Side-chain swaps in a nanobody against the HP domain of actin-binding LIM protein 1

The target is the HP domain of human actin-binding LIM protein 1.

Target sequence: MLEPKIFPYEMLMVTNRGRNKILREVDRTRLERHLAPEVFREIFGMSIQEFDRLPLWRRNDMKKKAKLF

Starting nanobody, numbered sequentially along the chain: QVQLVESGGGLVQAGGSLRLSCAASGRTSNIAAMGWFRRAPGKEREFVATIYWRSGTIFYTDSVKGRFTISRDHAKNTVSLQMNSLRPEDTAVYYCAALDITRPGPDLNVDMYWGQGTRVTVSA

This is the structural model for those sequences.
């Protein structure tokens, strides 16, 4: 049973990540999955379920703007 | 466009306490979170604590849990860090950070602002 470890957004942002220790615990292709649900909503303005219904190009654009891509 | 001013650093003996404050000014209406990072000599800046403005969600790095308490002042866009049971390894420059999210959702824009830092020295 795999659950993503939850981190503060500030630790997941590509511009703020330190060297390597936190990165071993995250899937770097799916950084947004490591957000607490309430933080996800605060950043993206929607739930992850709503986000997953968006087309891929929109999801990638939003992740890039959130510095999670 | 957001300015952050830290205060409250200083010299304290191990086991002692300090309270850091950070006030945000400028265009503060889109601040989504405020928190603290620290940089010890010869090390990379590391996350300490953050509080998210709407949800009230709080995170601490493991080494400070139970000793540090982050809080916010509802009137002044101010975050504080109460640091108790200080240890020499807490010695660092502490930086206030603010997360600004101007358009949540499809038109998202995210910026992060940093203060100058305030020095905390914990003597044995």
């Amino acid at each position: 049973m795999l659950e993503p470890k939850i981190f503060p957004y500030e630790m997941l942002m590509v511009t703020n990540r330190g060297r390597n220790k936190i990165l071993r615990e995250v899937d770097r292709t799916r950084l947004e999955r490591h957000l607490a649900p309430e933080v996800f909503r605060e950043i993206f303005g929607m739930s992850i379920q709503e986000f997953d219904r968006l087309p891929l190009w929109r999801r990638n654009d939003m992740k890039k703007k959130a510095k999670l891509f | 466009q957001v300015q952050l001013v830290e205060s409250g650093g200083g010299l304290v003996q191990a086991g002692g306490s300090l309270r850091l404050s950070c006030a945000a000014s400028g265009r503060t209406s889109n601040i989504a979170a405020m928190g603290w990072f620290r940089r010890a000599p010869g090390k990379e800046r590391e996350f300490v604590a953050t509080i998210y403005w709407r949800s009230g969600t709080i995170f601490y790095t493991d080494s400070v849990k139970g000793r540090f308490t982050i809080s916010r002042d509802h009137a002044k866009n101010t975050v504080s860090l109460q640091m108790n049971s200080l240890r020499p390894e807490d010695t660092a420059v502490y930086y206030c950070a603010a997360l600004d999210i101007t358009r949540p959702g499809p038109d998202l824009n995210v910026d992060m602002y940093w203060g100058q830092g305030t020095r905390v020295t914990v003597s044995a």

Every structure here, and every gain, loss or tie, is a computational estimate rather than a measurement.

The first variant combines Thr50→Leu, Tyr52→Asn and Arg54→Lys in CDR2 with Pro106→Val in CDR3. In the starting nanobody, which serves as the template, Thr50 and Tyr52 hydrogen-bond to target Glu10, and Tyr52 also bonds to the backbone of target Tyr9 and rests against Tyr9 and Val39. Arg54 lies on target Glu42, and Pro106 grazes target Lys65. The variant scores far below the template and yields no reliable pose. Removing both hydroxyls that serve Glu10, along with an aromatic ring, is a plausible cause, though no swap is isolated.

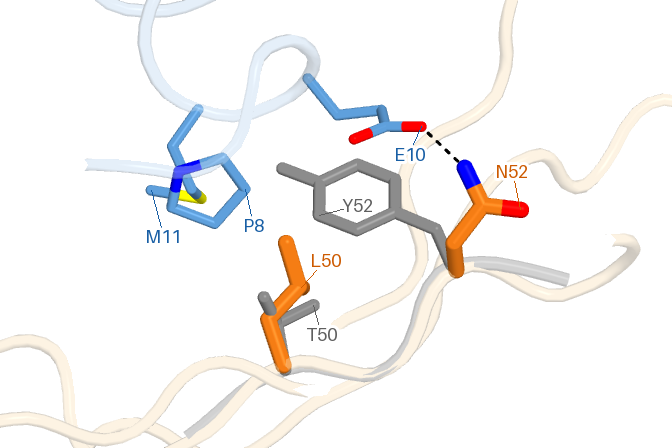
Tyr52→Asn and Thr50→Leu near target Pro8, Glu10 and Met11, with the old binder overlaid on the new pose (old side chains gray, new ones orange, target residues blue). Each close-up shows one of several predicted models, with close polar atoms joined by dashes; only those that persist from model to model count as bonds in the text.

Next come Ala32→Ile in CDR1, Trp53→Leu in CDR2, and Leu108→Pro and Met112→Ile in CDR3. Ala32 and, faintly, Trp53 touch target Glu42; Leu108 covers target Phe44, Lys65 and Ala66; Met112 meets target Glu10 and Met13. The modelled interface probably deteriorates. The pose shifts, Pro108 trades Phe44 for target Ile43, and binder Thr50 loses Glu10. Proline may distort the loop, but any of the swaps could contribute.

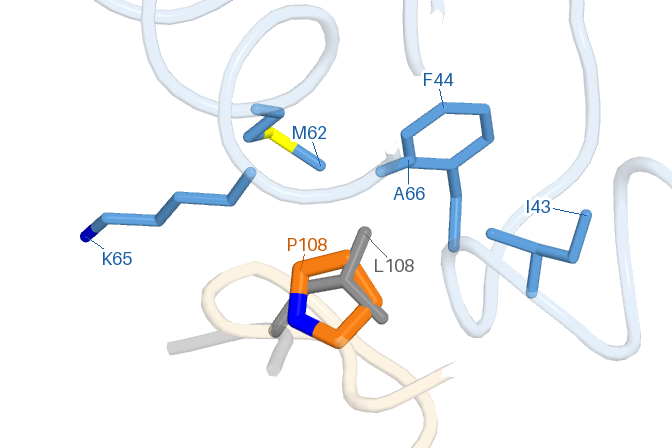
Leu108→Pro among target Ile43, Phe44, Lys65 and Ala66.

Ser55→Gly removes a CDR2 side chain that rests on target Glu38. The swap is predicted to be tolerated, without gain, so the template stays. Gly55 hardly reaches Glu38. Binder Arg103 gains a salt bridge to target Glu42 while hydrogen bonds to target Arg19 and Lys67 disappear, changes that may cancel.

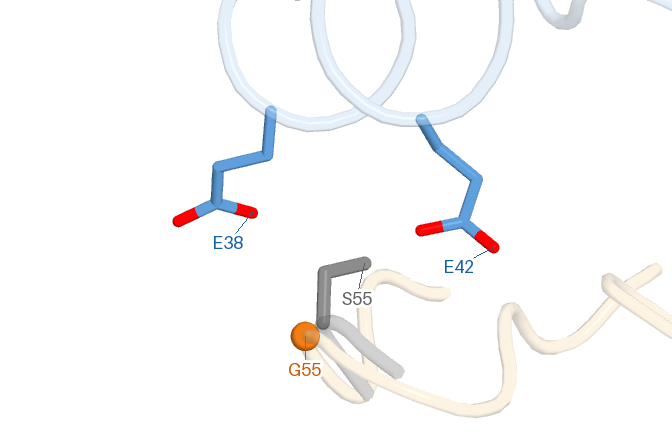
Ser55→Gly beside target Glu38 and Glu42.

Also in CDR2, Arg54→His is paired with Thr57→Arg. Arg54 leans on target Glu42, while Thr57 hydrogen-bonds to target Glu38 and touches Val39. The pair comes out ahead in the prediction and becomes the template. His54 keeps the Glu42 contact, and Arg57 forms a salt bridge with Glu38. A positive charge seems to suit this acidic helix, but the gain cannot be assigned to either swap alone.

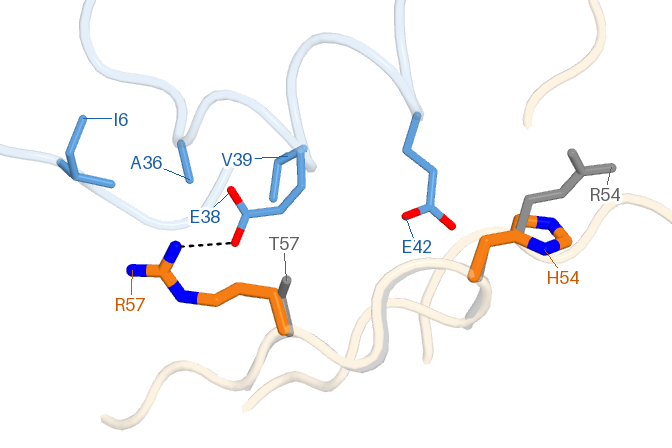
Thr57→Arg and Arg54→His along target Glu38, Val39 and Glu42.

Ala33→Ser, Trp53→Phe, Thr102→Val and Met112→Gln span all three CDRs. Ala33 only brushes target Glu10, as Trp53 does target Glu42; Thr102 has no lasting contact, and Met112 lies against target Glu10 and Met13. The modelled interface improves, and all four are carried forward. Ser33 hydrogen-bonds to Glu10, the Phe53 backbone to Glu42, and Gln112 to target Asn16, while Val102 stays clear. The added polar contacts may together explain the gain.

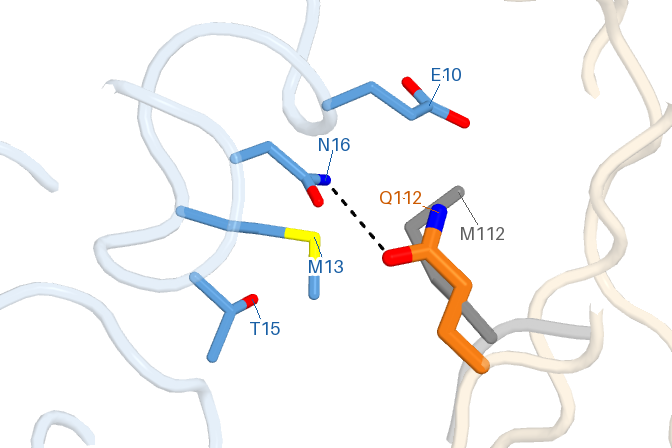
Met112→Gln near target Glu10, Met13, Thr15 and Asn16.

His54→Ile changes a residue that sits against target Glu42 and bonds to it through the backbone. The swap is predicted to strengthen binding slightly and joins the template. Ile54 makes the same contacts, so they do not explain the difference.

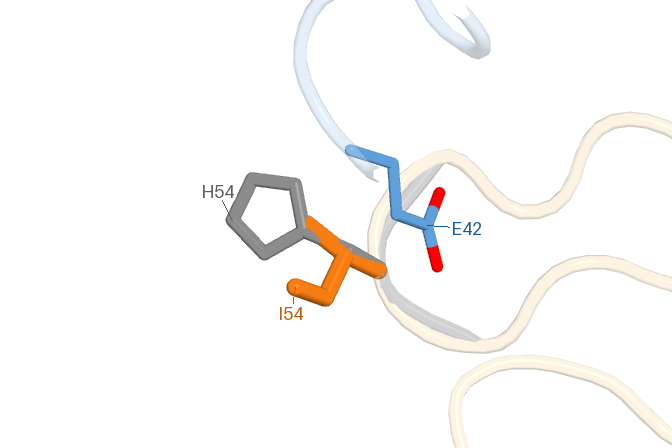
His54→Ile next to target Glu42.

Tyr52→Thr comes with Val110→Asp in CDR3. Tyr52 lies across target Tyr9, Glu10 and Val39, hydrogen-bonding to the first two, and Val110 also touches Tyr9. This combination is predicted to be severely damaging, and the nanobody cannot be placed with confidence. Threonine is probably too short to replace the ring, and aspartate puts a charge where a nonpolar contact was; either could be responsible.

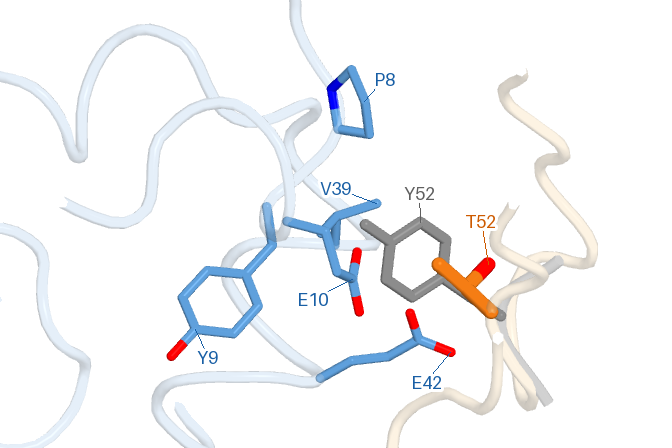
Tyr52→Thr facing target Tyr9, Glu10 and Val39.

Another variant carries Ile54→Arg, Arg57→Thr, Ile101→Val and Gln112→Glu, at positions that contact target Glu42, Glu38 and Val39, Ile43, and Asn16, in that order. It scores level with the template and is not kept. Thr57 offers Glu38 a hydrogen bond in place of the salt bridge, Glu112 bonds to target Thr15 as well as Asn16, and Arg54 and Val101 retain their partners. The salt bridge appears either dispensable or compensated.

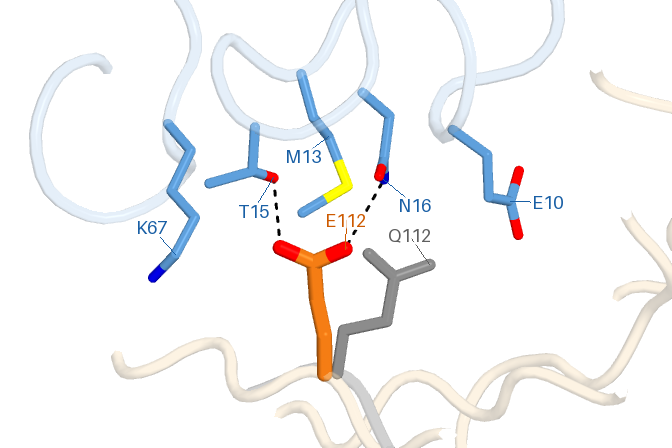
Gln112→Glu beside target Met13, Thr15 and Asn16.

In CDR3, Ile101→Val shortens the side chain on target Ile43, and Val110→Ile lengthens one on target Tyr9. The prediction hardly moves, leaving the template in place. Val101 still reaches Ile43, and Ile110 adds target Ala66 and a backbone hydrogen bond to target Lys67, but some packing is lost elsewhere. Both sites seem to accept either branched residue.

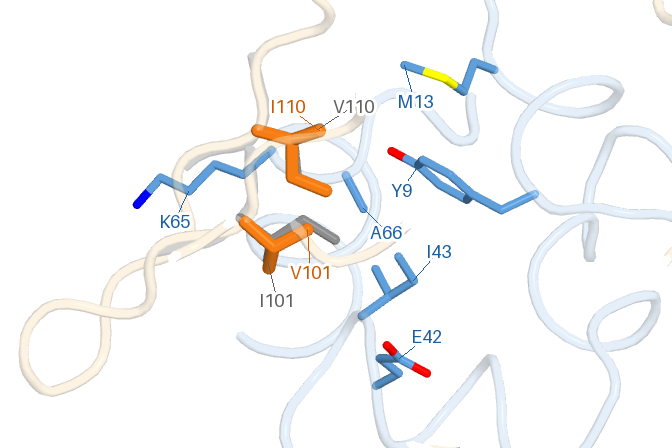
Val110→Ile and Ile101→Val with target Tyr9, Ile43 and Ala66.

Ile54→Arg and Val102→Thr restore two starting residues. Ile54 contacts target Glu42, whereas Val102 has no steady partner. The result is a predicted tie, and the template stands. Arg54 rests on Glu42 without a salt bridge, and Thr102 remains off the target, suggesting that neither position is very selective.

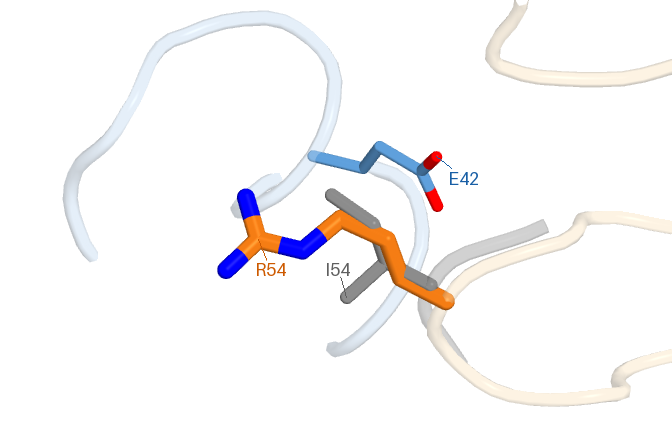
Ile54→Arg beside target Glu42.

Ala32→Lys, Ser33→Asn, Tyr52→Trp and Asp107→Arg arrive together. Ala32 skims target Glu42, Ser33 and Tyr52 bond to target Glu10, and Asp107 in CDR3 forms a salt bridge with target Lys65 while sitting near the like-charged target Asp61. The set is predicted to be tolerated, though it does not displace the template. Lys32 adds little, Asn33 keeps the Glu10 bond and Arg107 leaves the target. Trp52 loses the tyrosine's hydrogen bonds but covers target Tyr9, Val39, Glu42 and Ile43, so a large ring may matter more here than the hydroxyl.

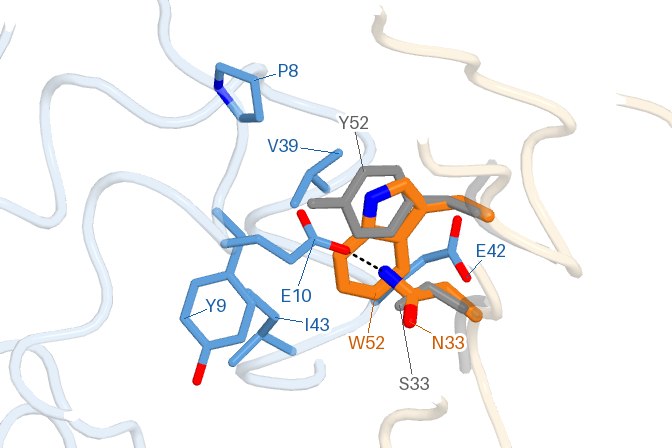
Tyr52→Trp and Ser33→Asn among target Tyr9, Glu10, Val39, Glu42 and Ile43.

Pro106→Trp enlarges a CDR3 residue that just reaches target Arg58. Predicted binding is about the same, and proline stays. Trp106 settles against target Leu54 and Arg58, but extra contact at this apparently peripheral spot seems worth little.

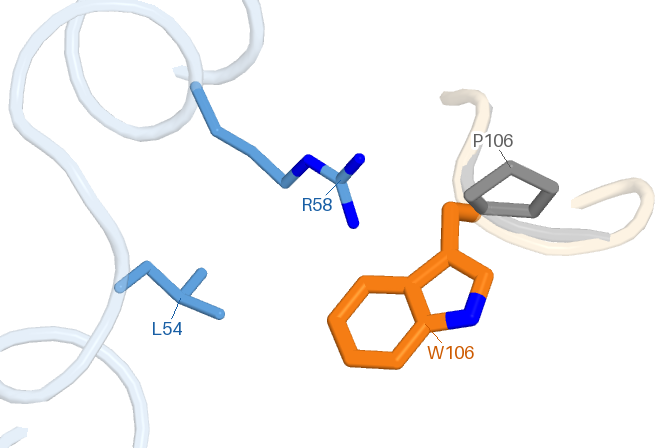
Pro106→Trp by target Leu54 and Arg58.

Leu99→His and Arg103→Trp also fall in CDR3. Leu99 nestles against target Tyr9, Glu10 and Met13; Arg103 hydrogen-bonds to the target backbone at Glu42 and Ile43 and lies along Phe44 and Gly45. The variant comes out far behind in the prediction. His99 keeps its neighbours and even bonds to Glu10, while Trp103 packs without the backbone bonds, and binder Gln112 releases target Asn16. The cost may come from burying a polar histidine, from losing arginine's hydrogen bonds at the helix end, or both.

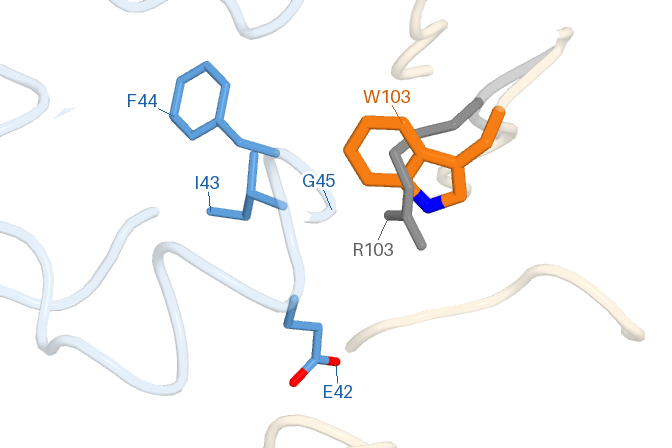
Arg103→Trp against target Glu42, Ile43, Phe44 and Gly45.

Ile54→Arg and Arg57→Thr return, now with Leu99→Val and Val110→Ile. The first two positions face target Glu42, Glu38 and Val39; Leu99 spans target Tyr9, Glu10 and Met13, and Val110 touches Tyr9. This scores slightly below the template. Val99 no longer reaches Met13, Ile110 moves from Tyr9 to target Ala66, and binder Arg103 loses its bonds to the target backbone. Since the other three swaps appear in neutral variants, the shorter residue at 99 is a suspect, though untested alone.

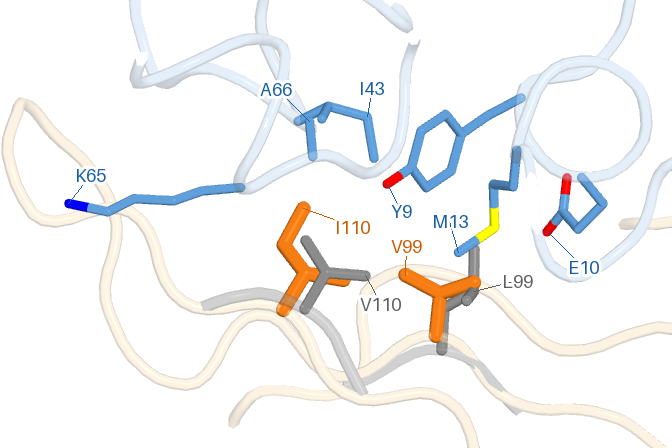
Val110→Ile and Leu99→Val near target Tyr9, Glu10, Met13 and Ala66.

Arg57→Thr with Gln112→Met replaces the salt-bridge partner of target Glu38 and the hydrogen-bond partner of target Asn16. The modelled interface holds steady, and the template is unchanged. Thr57 hydrogen-bonds to Glu38, and Met112 returns to target Glu10 and Met13, apparently a fair exchange.

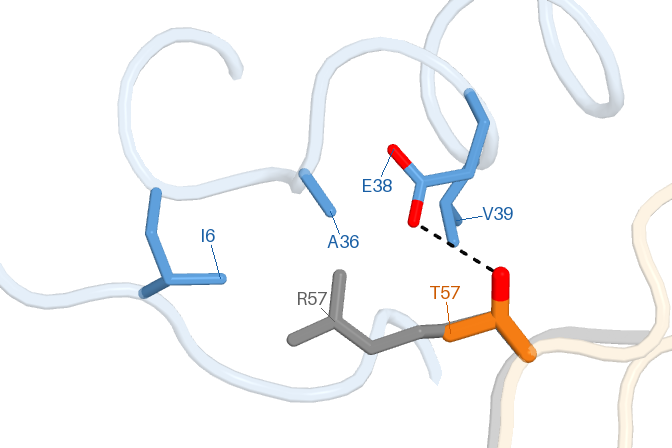
Arg57→Thr near target Ile6, Ala36, Glu38 and Val39.

Arg57→Val, again with Gln112→Met, alters those same links to target Glu38 and Asn16. It neither gains nor loses in the prediction and is not adopted. Val57 simply rests on target Glu38 and Val39, and Met112 on target Glu10 and Met13. Polar contacts therefore look optional at both positions.

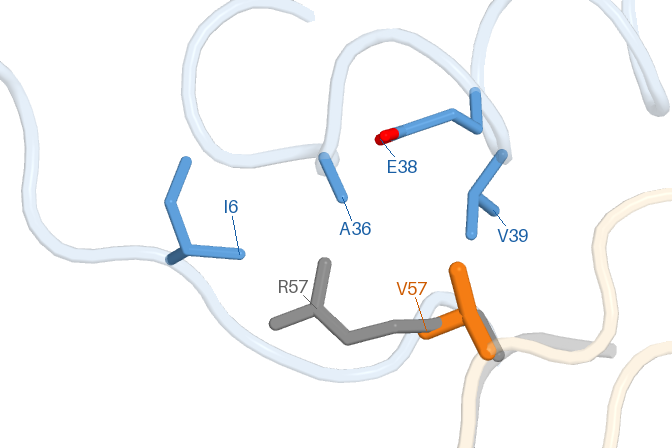
Arg57→Val near target Ile6, Ala36, Glu38 and Val39.

Ile101→Val and Asp107→Gly trim the residue on target Ile43 and the one lying near target Lys65 and Asp61. The predicted effect is neutral, so the template remains. Val101 keeps Ile43, and Gly107 makes no lasting contact. Losing attraction to Lys65 may be offset by relieving repulsion from Asp61.

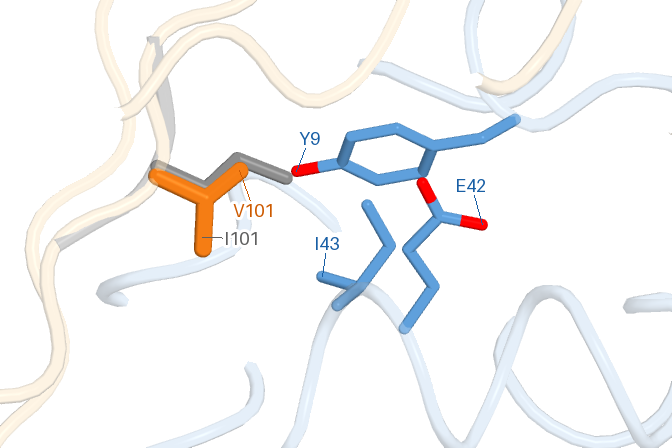
Ile101→Val with target Tyr9, Glu42 and Ile43.

Tyr52→Val and Phe59→Ile in CDR2 accompany Leu108→Met and Gln112→Thr. Tyr52 engages target Tyr9, Glu10 and Val39; Phe59 covers target Ile6, Phe7 and Pro8; Leu108 meets target Phe44, Lys65 and Ala66; Gln112 bonds to target Asn16. The modelled interface deteriorates sharply. In a shifted pose, Val52 retains only Val39, Ile59 loses Ile6, and Met108 moves toward target Tyr9 and Ile43, although Thr112 keeps Asn16. Binder Ser33 and Thr50 both lose their bonds to Glu10. Shrinking two aromatic residues may unseat the whole patch.

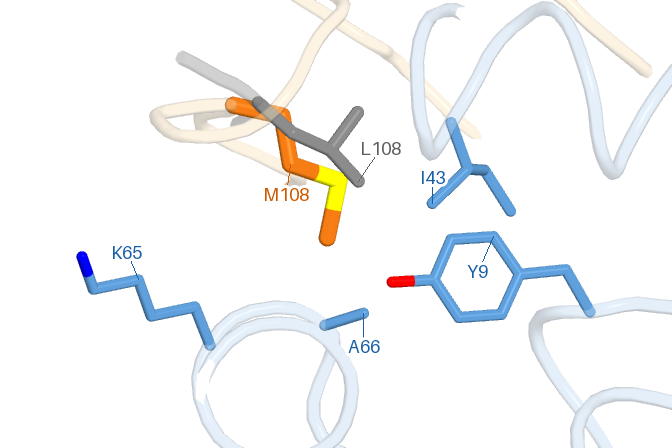
Leu108→Met among target Tyr9, Ile43, Lys65 and Ala66, with the old binder overlaid on the new pose.

Thr50→Tyr, Tyr52→Val, Phe59→Trp and Ile101→Met redistribute bulk across the interface. Thr50 and Tyr52 hold target Glu10, Phe59 lies over target Ile6 through Pro8, and Ile101 touches target Ile43. Together they are predicted to weaken binding greatly. With no dependable pose, new contacts cannot be read, but loss of the ring at 52 and crowding at 50 are reasonable guesses.

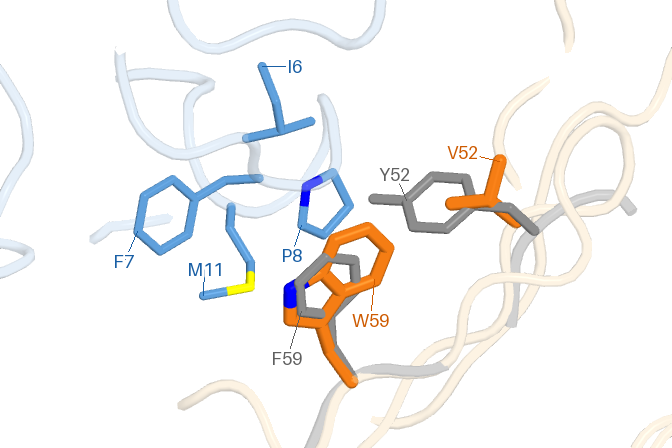
Phe59→Trp and Tyr52→Val near target Ile6, Phe7, Pro8 and Met11, with the old binder overlaid on the new pose.

The best design overall is the template reached with His54→Ile. Relative to the start, it carries Ala33→Ser, Trp53→Phe, Arg54→Ile, Thr57→Arg, Thr102→Val and Met112→Gln. It scores far above the starting nanobody, and its interface is predicted with confidence.

Final sequence: QVQLVESGGGLVQAGGSLRLSCAASGRTSNIASMGWFRRAPGKEREFVATIYFISGRIFYTDSVKGRFTISRDHAKNTVSLQMNSLRPEDTAVYYCAALDIVRPGPDLNVDQYWGQGTRVTVSA

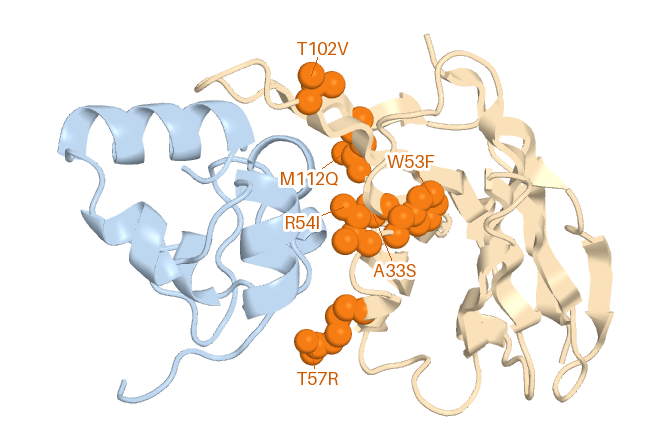
The whole final complex, with the target pale blue, the binder pale orange and side chains that differ from the start as orange spheres.

The predictions favor a binder that surrounds target Tyr9 and Glu10, with small hydrogen-bond donors at binder positions 33 and 50, a large aromatic at 52 and leucine at 99. Binder Phe37, Phe47 and Phe59 flank this patch. Along the target helix from Glu38 to Phe44, the favored design uses CDR2 backbone hydrogen bonds to Glu42, isoleucine at 101 (valine also serves), Arg103 bonded to the target backbone, and Leu108 against target Phe44. Binder positions 54, 55, 57, 102, 106, 107 and 112 look more forgiving, and an added contact or salt bridge there need not help.

The clearest thing to avoid is a small residue at binder position 52, since every variant with one falls far behind in the prediction. Bulk at 50, histidine or valine at 99, tryptophan at 103, replacements for Phe59 or Leu108, and aspartate at 110 also occur only in lower-scoring variants. All of these come bundled with other swaps, so their individual costs remain inferences.